# Designing a minibinder against a MepB family protein

A tryptophan sits among the loops and strands of this site, with a phenylalanine and several lysines for company. It belongs to our target, a MepB family protein from Bacillales. The structures and outcomes that follow were computed, so they are plausible predictions that no experiment has checked.

The target sequence: MKTKVWLTQLFPQLKNLTVEHQNLAYEGCVFTVDGNNYRSRLAKRTPTKAGYFTAFWQKDATGKNQPFAEGDIQYLLIFTEEGDYFCFPKEALHALAIVTTATHQGKMAMRFYAPHEQGLNKTATTTQRKQAPYYKKRR

The starting binder, 68 residues long: QPRPKLTPAERAAGIAEVRENIRSYREFQRARGFEPTPSDYEDGLGLAEMILGMLNPDDPEVLALFDD

A model of the two together, with the target as the first chain:
């Protein structure tokens, strides 16, 4: 799992790194850094389009998939296959409707676009712009 | 660059996974009083593409993933 290597390089102080097996295909992990709850995924290149795709869900009490809710994640890390990443703090998760709140549904899957992706349609360009503040180079 | 072909077992598991996600999300929406959105369909197509290599949204096999 290559994102585990990147996580330990980014956060030498991380604790309780655990694989989220319900999202193993996207290298799902949960851990803490300085008392904050983090979840991470690897976003994979789409076969025919620019950008990346990943999934992130939890299981409810009956074993069914559902989105994460506010409070379940303080930081969401989405790695690209090249090792750069997005870091979405709690306020970004709300603003981008990634987590469920009283007023909007969260998502179980999402597309991501690095700031340098080209050839995007209008919808994808808007998504890229909204995601750009959270993009970080790993080194 | 074509994806490696899935075995019949892997394909059946992939179909079940995509269908389970589509169905579970609709149930979540209903239970919480949320309305379906166009992005729900696009997210399901993304899963079909990534898990099954299904690239044509008009393919009857793709459309069948969204059946109850």
């Amino acid at each position: 799992m290559k994102t585990k290597v990147w996580l330990t390089q980014l956060f030498p102080q991380l604790k309780n790194l655990t694989v989220e097996h319900q999202n193993l295909a996207y290298e799902g992990c949960v851990f803490t850094v300085d008392g904050n709850n983090y979840r991470s995924r690897l976003a994979k290149r789409t076969p025919t389009k620019a950008g990346y795709f990943t999934a992130f869900w939890q299981k409810d009490a009956t074993g069914k998939n559902q989105p994460f809710a506010e409070g379940d994640i303080q930081y969401l890390l989405i790695f690209t296959e090249e090792g750069d990443y997005f870091c979405f703090p709690k306020e970004a998760l709300h603003a981008l409707a990634i987590v469920t709140t009283a007023t909007h549904q969260g998502k179980m899957a999402m597309r991501f676009y690095a700031p340098h992706e080209q050839g995007l349609n209008k919808t994808a360009t808007t998504t890229q712009r909204k995601q750009a503040p959270y993009y970080k180079k790993r080194r | 660059q074509p994806r490696p072909k899935l075995t019949p077992a892997e394909r059946a598991a992939g179909i079940a996974e995509v269908r389970e996600n589509i169905r579970s999300y609709r149930e979540f929406q209903r239970a919480r009083g949320f309305e379906p959105t166009p992005s729900d369909y696009e997210d399901g197509l993304g899963l079909a593409e990534m898990i099954l290599g299904m690239l044509n949204p008009d393919d009857p096999e793709v459309l069948a993933l969204f059946d109850d």

Each design was compared with its parent, the best design up to that point.

## The end of helix 2

We began with binder glutamate 49 to serine, and computed binding went down sharply. Glu49 had rested on target Pro47 and formed a salt bridge with Arg111. Serine lacks that reach and charge, which may explain why no reliable pose emerged.

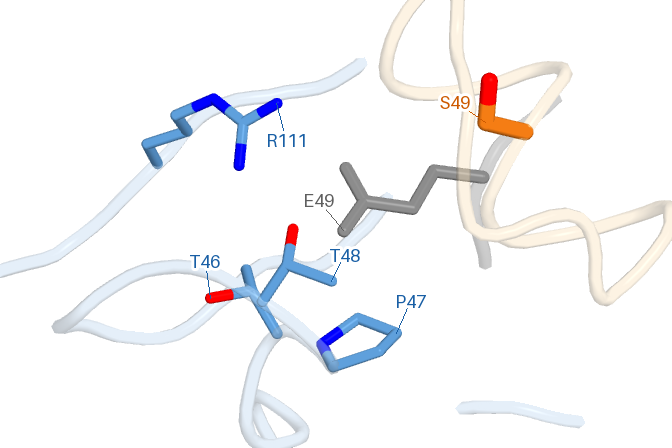
Glutamate 49 to serine, overlaid on the parent's pose near target Pro47 and Arg111, with the old side chain gray, the new one orange and target residues blue. These views use one predicted model apiece and draw its polar contacts as dashes; the text follows the consensus of the predictions, so the two can differ.

## Helix 1 and its neighbors

With phenylalanine 28 to leucine, predicted affinity was higher. The ring had touched target Pro67 and Thr100; leucine met Gln105 instead, and binder Tyr25 and Gln29 gained backbone hydrogen bonds to that glutamine. The smaller side chain perhaps let the helix settle closer. This became the parent.

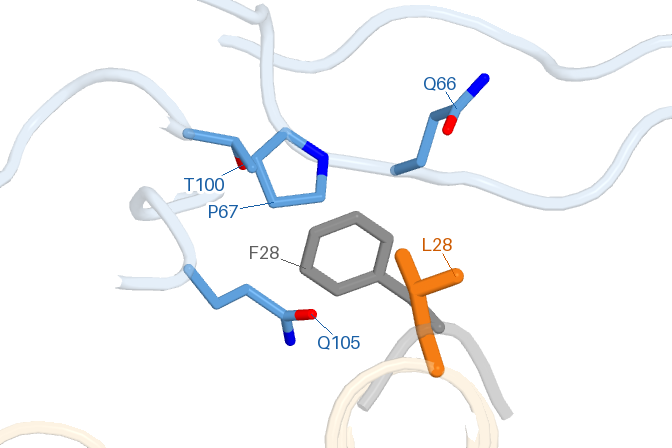
Phenylalanine 28 to leucine, with target Pro67, Thr100 and Gln105.

Next came glutamate 27 to alanine, leucine 28 to tyrosine, phenylalanine 34 to tyrosine and glutamate 42 to leucine, a design expected to be a much weaker binder. It had no dependable pose. Alanine could not keep Glu27's salt bridge to target Lys64, and the tyrosines may have crowded the Gln105 loop.

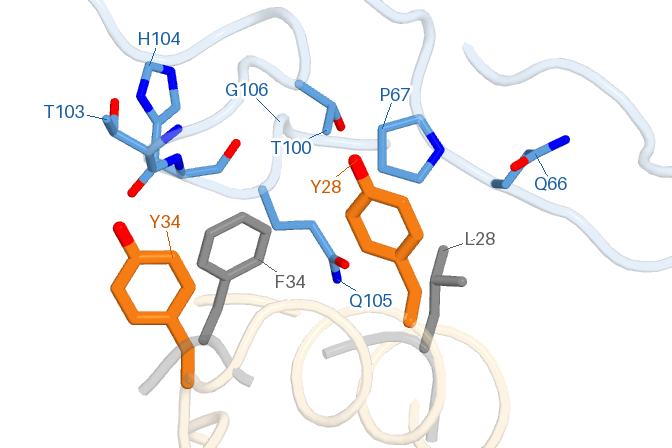
Phenylalanine 34 and leucine 28 to tyrosine, overlaid on the parent's pose near target Pro67, His104 and Gln105.

Combining tyrosine 25 to phenylalanine, glutamate 27 to methionine, glutamate 42 to lysine and glutamate 49 to arginine sent computed binding far down, again without a trustworthy pose. Arginine put a positive charge where Glu49 had paired with target Lys49 and Arg111, one plausible cause among several.

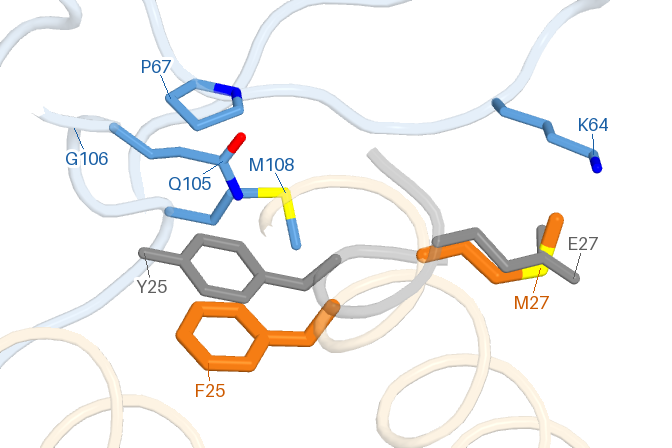
Tyrosine 25 to phenylalanine and glutamate 27 to methionine, overlaid on the parent's pose near target Lys64, Gly106 and Met108.

## Along helix 2

Serine 39 to glutamate with leucine 55 to histidine gave higher predicted affinity. A hydrogen bond from position 39 to target Lys107 became a salt bridge, while His55 kept leucine's contact with target Thr48 and added Lys49. Either could have helped, and both were carried forward.

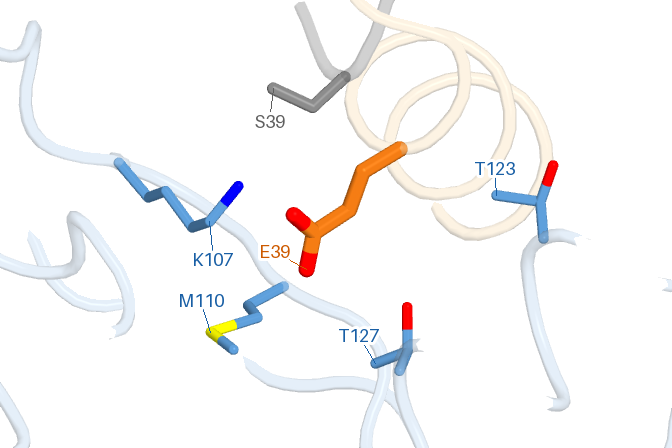
Serine 39 to glutamate, with target Lys107, Thr123 and Thr127.

For lysine 5 to aspartate, glycine 44 to phenylalanine, methionine 54 to leucine and aspartate 67 to alanine, computed binding went up. Only Phe44 made steady contact, laying its ring on target Met108 and Ala109, which glycine had not reached. That nonpolar packing was the likeliest reason, though it was never tested alone. This became the new parent.

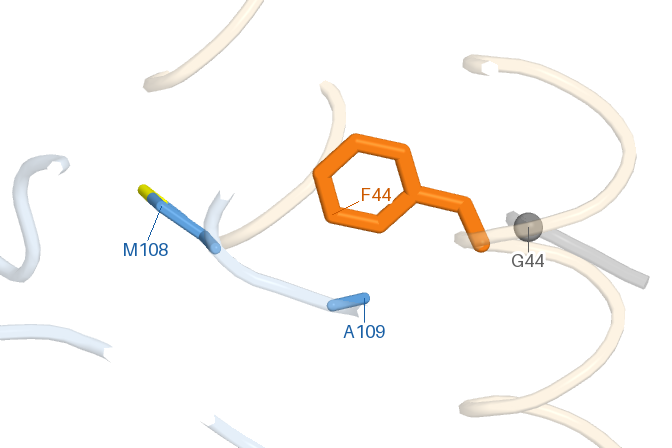
Glycine 44 to phenylalanine, with target Met108 and Ala109.

Phenylalanine 34 to glycine, glutamate 39 to arginine, glutamate 42 to aspartate and glycine 46 to leucine made predicted affinity far lower. Glycine gave up the ring's packing along target Ala102 to Gln105, and the Lys107 salt bridge and Asn121 hydrogen bond disappeared. Leu46's new packing on target Thr46, Phe53 and Arg111 apparently could not compensate.

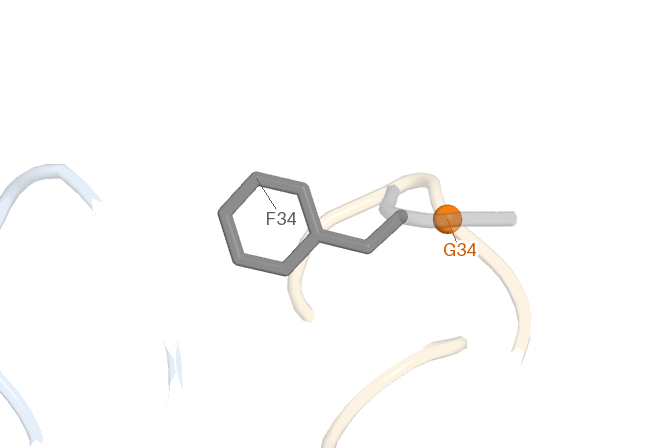
Phenylalanine 34 to glycine, with the parent overlaid on the new pose and no target residue near enough to draw.

## Across both helices

Glutamate 20 to arginine left computed binding essentially unchanged. Glu20 had only grazed target Lys64, and arginine found no lasting partner, so there was probably little to lose. The parent stayed.

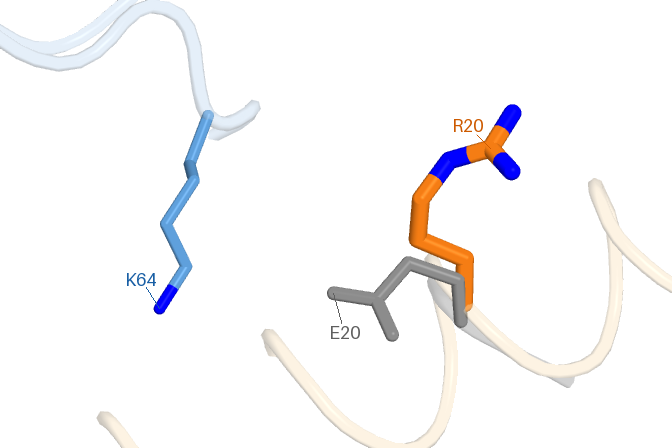
Glutamate 20 to arginine, with target Lys64.

A design with tyrosine 25 to tryptophan, glutamate 39 to glutamine, leucine 47 to alanine and methionine 50 to alanine was expected to be a weaker binder. Tryptophan preserved tyrosine's contacts, which pointed suspicion elsewhere. Neutral Gln39 lost the salt bridge to target Lys107, and although both alanines still touched Phe53, Ala50 no longer reached Lys44 or Thr46.

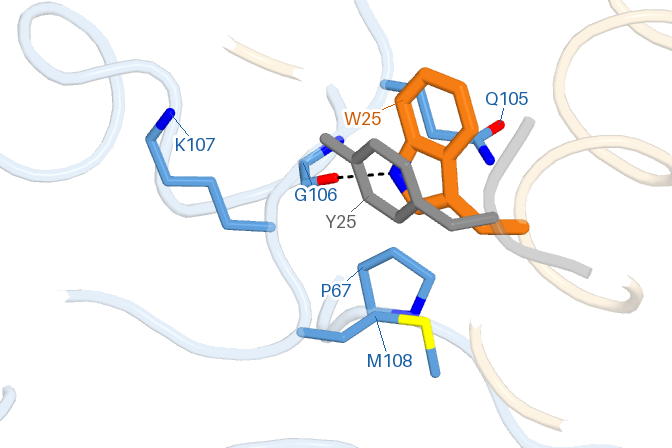
Tyrosine 25 to tryptophan, with target Pro67, Gln105, Gly106 and Met108.

Predicted affinity was lower with asparagine 21 to alanine, tyrosine 25 to phenylalanine, arginine 32 to glutamine and leucine 45 to methionine. Alanine lost the hydrogen bond to target Asn65; phenylalanine, lacking a hydroxyl, lost the one to the Gly106 backbone. Positions 32 and 45 had been peripheral, so those missing bonds were the likelier cause.

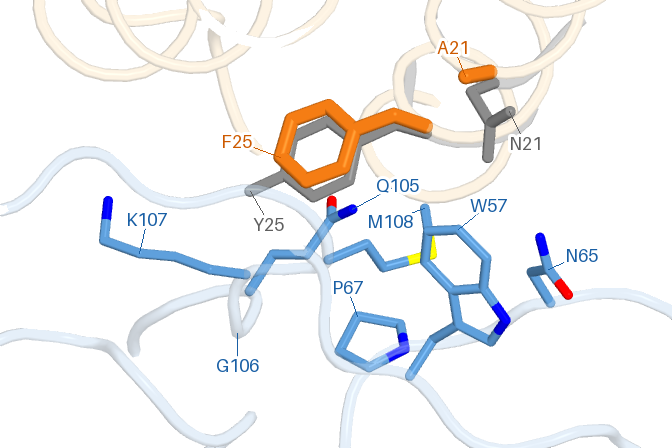
Tyrosine 25 to phenylalanine and asparagine 21 to alanine, with target Asn65, Gly106 and Met108.

## Facing the Gln105 loop

When aspartate 5 to lysine accompanied leucine 28 to phenylalanine, computed binding went down. Position 5 stayed clear of the target. In this parent Leu28 lay against target Gln66; the ring added Thr100 and Gln105, but binder Gln29 lost its backbone hydrogen bond to Gln105.

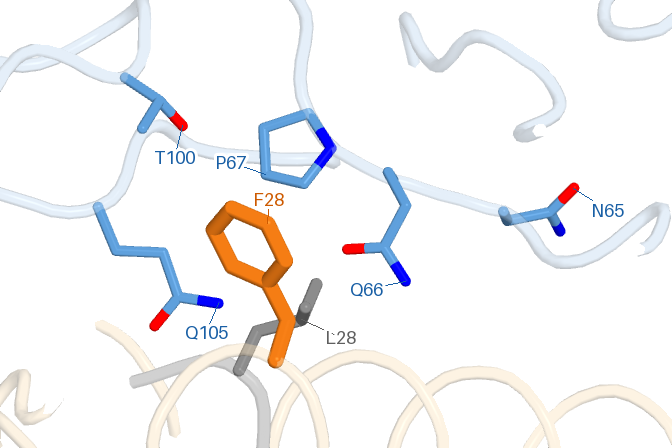
Leucine 28 to phenylalanine, with target Gln66, Thr100 and Gln105.

Pairing leucine 28 to phenylalanine with glycine 46 to aspartate lowered predicted affinity. Asp46 gained salt bridges to target Lys49 and Arg111, yet binder Tyr25 and Gln29 both lost their backbone bonds to Gln105. This fitted the idea that a ring at 28 disturbs how the helix meets that loop.

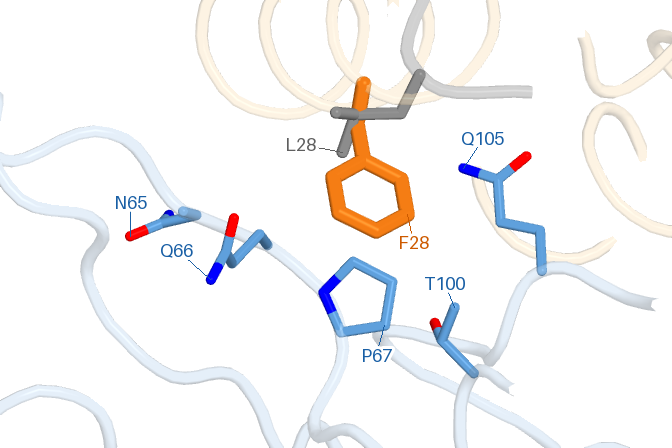
Leucine 28 to phenylalanine, with target Gln66, Pro67, Thr100 and Gln105.

After leucine 28 to valine and glutamate 49 to methionine, we expected a far weaker binder, and no convincing pose was found. The parent's Glu49 hydrogen-bonded to the backbone of target Thr48 and Lys49, a job methionine's side chain is unsuited to. Valine, a poorer helix former than leucine, may have contributed.

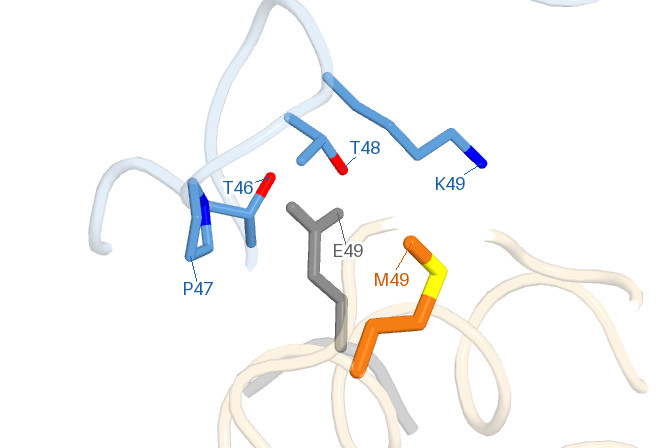
Glutamate 49 to methionine, with target Thr46, Pro47, Thr48 and Lys49.

Asparagine 21 to leucine, tyrosine 25 to leucine, leucine 28 to proline and glutamate 42 to aspartate drove computed binding steeply down. Leu21 reached target Trp57 and Asp42 paired with Arg111, but the hydrogen bonds from positions 21 and 25 to target Asn65, Gln105 and Gly106 vanished. Proline may also have strained the helix.

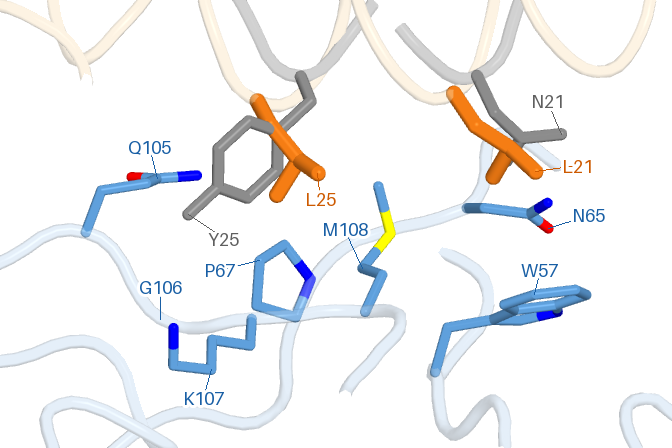
Tyrosine 25 and asparagine 21 to leucine, with target Trp57, Asn65, Gly106 and Met108.

With arginine 32 to valine, predicted affinity held about level, and the parent was retained. Arginine had merely brushed target Thr100 and Gln105, and valine still brushed Gln105, suggesting a tolerant edge position.

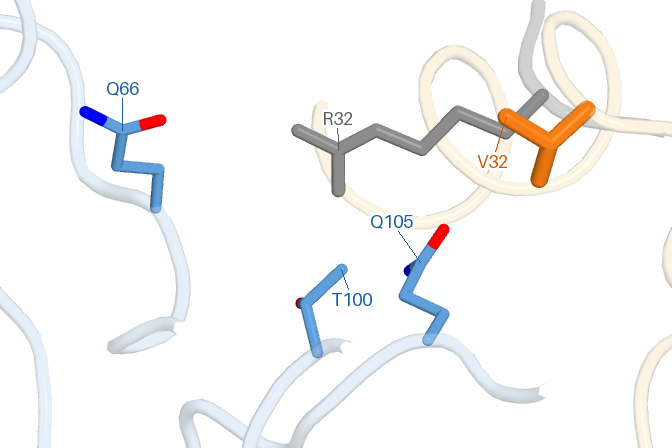
Arginine 32 to valine, with target Gln66, Thr100 and Gln105.

## Around Gln66 and Phe53

Glutamate 20 to isoleucine, leucine 28 to glutamine, glutamate 42 to serine and leucine 47 to valine together gave much lower predicted affinity. Leu28 had contacted target Gln66, Glu42 had bonded to Asn121, and Leu47 had leaned on Phe53. Without a credible pose, the cause could not be assigned.

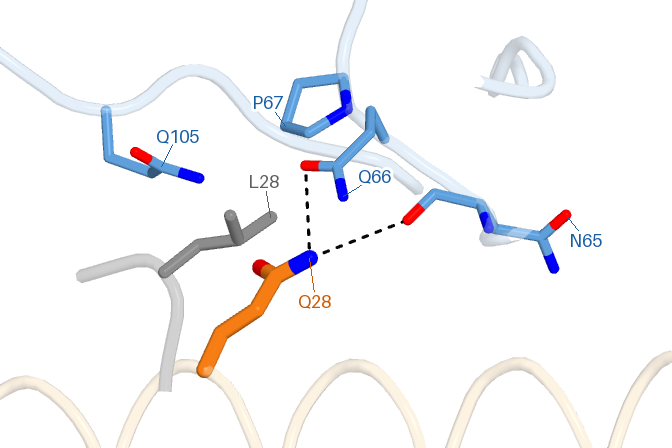
Leucine 28 to glutamine, with target Asn65, Gln66, Pro67 and Gln105.

On its own, leucine 47 to glutamine brought computed binding down heavily. Glutamine still touched target Phe53 and added Ala109, but binder Glu39 and Glu42 lost their hydrogen bonds to target Thr127 and Asn121. A polar amide on this nonpolar patch may have unsettled helix 2.

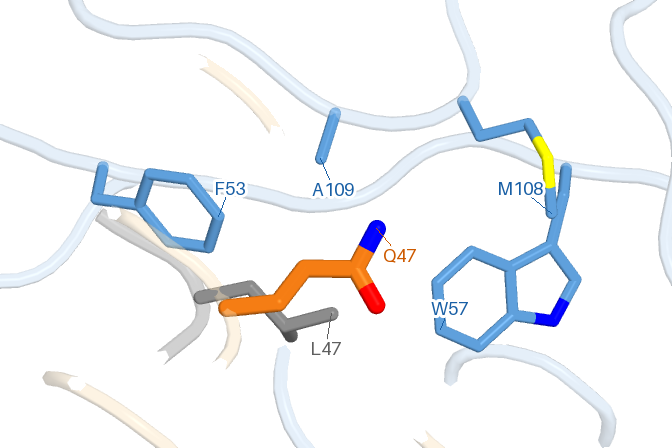
Leucine 47 to glutamine, with target Phe53, Trp57, Met108 and Ala109.

## What this target wants

The best design was the parent that introduced Phe44, which also carried Asp5, Leu28, Glu39, Leu54, His55 and Ala67. Its modelled interface was confident, and its predicted affinity was far higher than the starting binder's.

Its sequence: QPRPDLTPAERAAGIAEVRENIRSYRELQRARGFEPTPEDYEDFLGLAEMILGLHNPDDPEVLALFAD

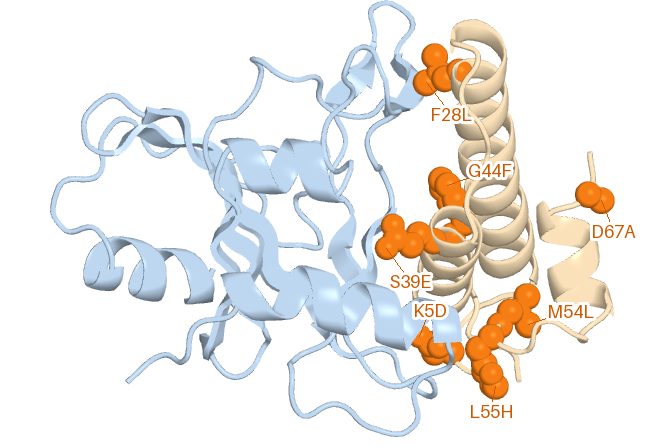
The final complex, with the target pale blue, the binder pale orange and side chains that differ from the start as orange spheres.

The predictions favored a nonpolar center: binder Leu47 and Met50 on target Phe53, and Phe44 on Met108 and Ala109. Around it they favored acids, with binder Glu49 gripping the target's Thr46 to Lys49 loop, Glu39 and Asp43 pairing with Lys107, and Glu42 bonding to Asn121. On the other side, they favored Asn21 against target Asn65, a hydrogen-bonding aromatic at 25, leucine at 28, and Phe34 along the Gln105 loop. Binder positions 20 and 32 looked permissive.

The clearest things to avoid, each tested alone, were serine at 49, glutamine at 47 and phenylalanine at 28. Designs that removed the charge of Glu39 or the side-chain hydrogen bond at 25 were also predicted to bind more weakly, though always alongside other substitutions.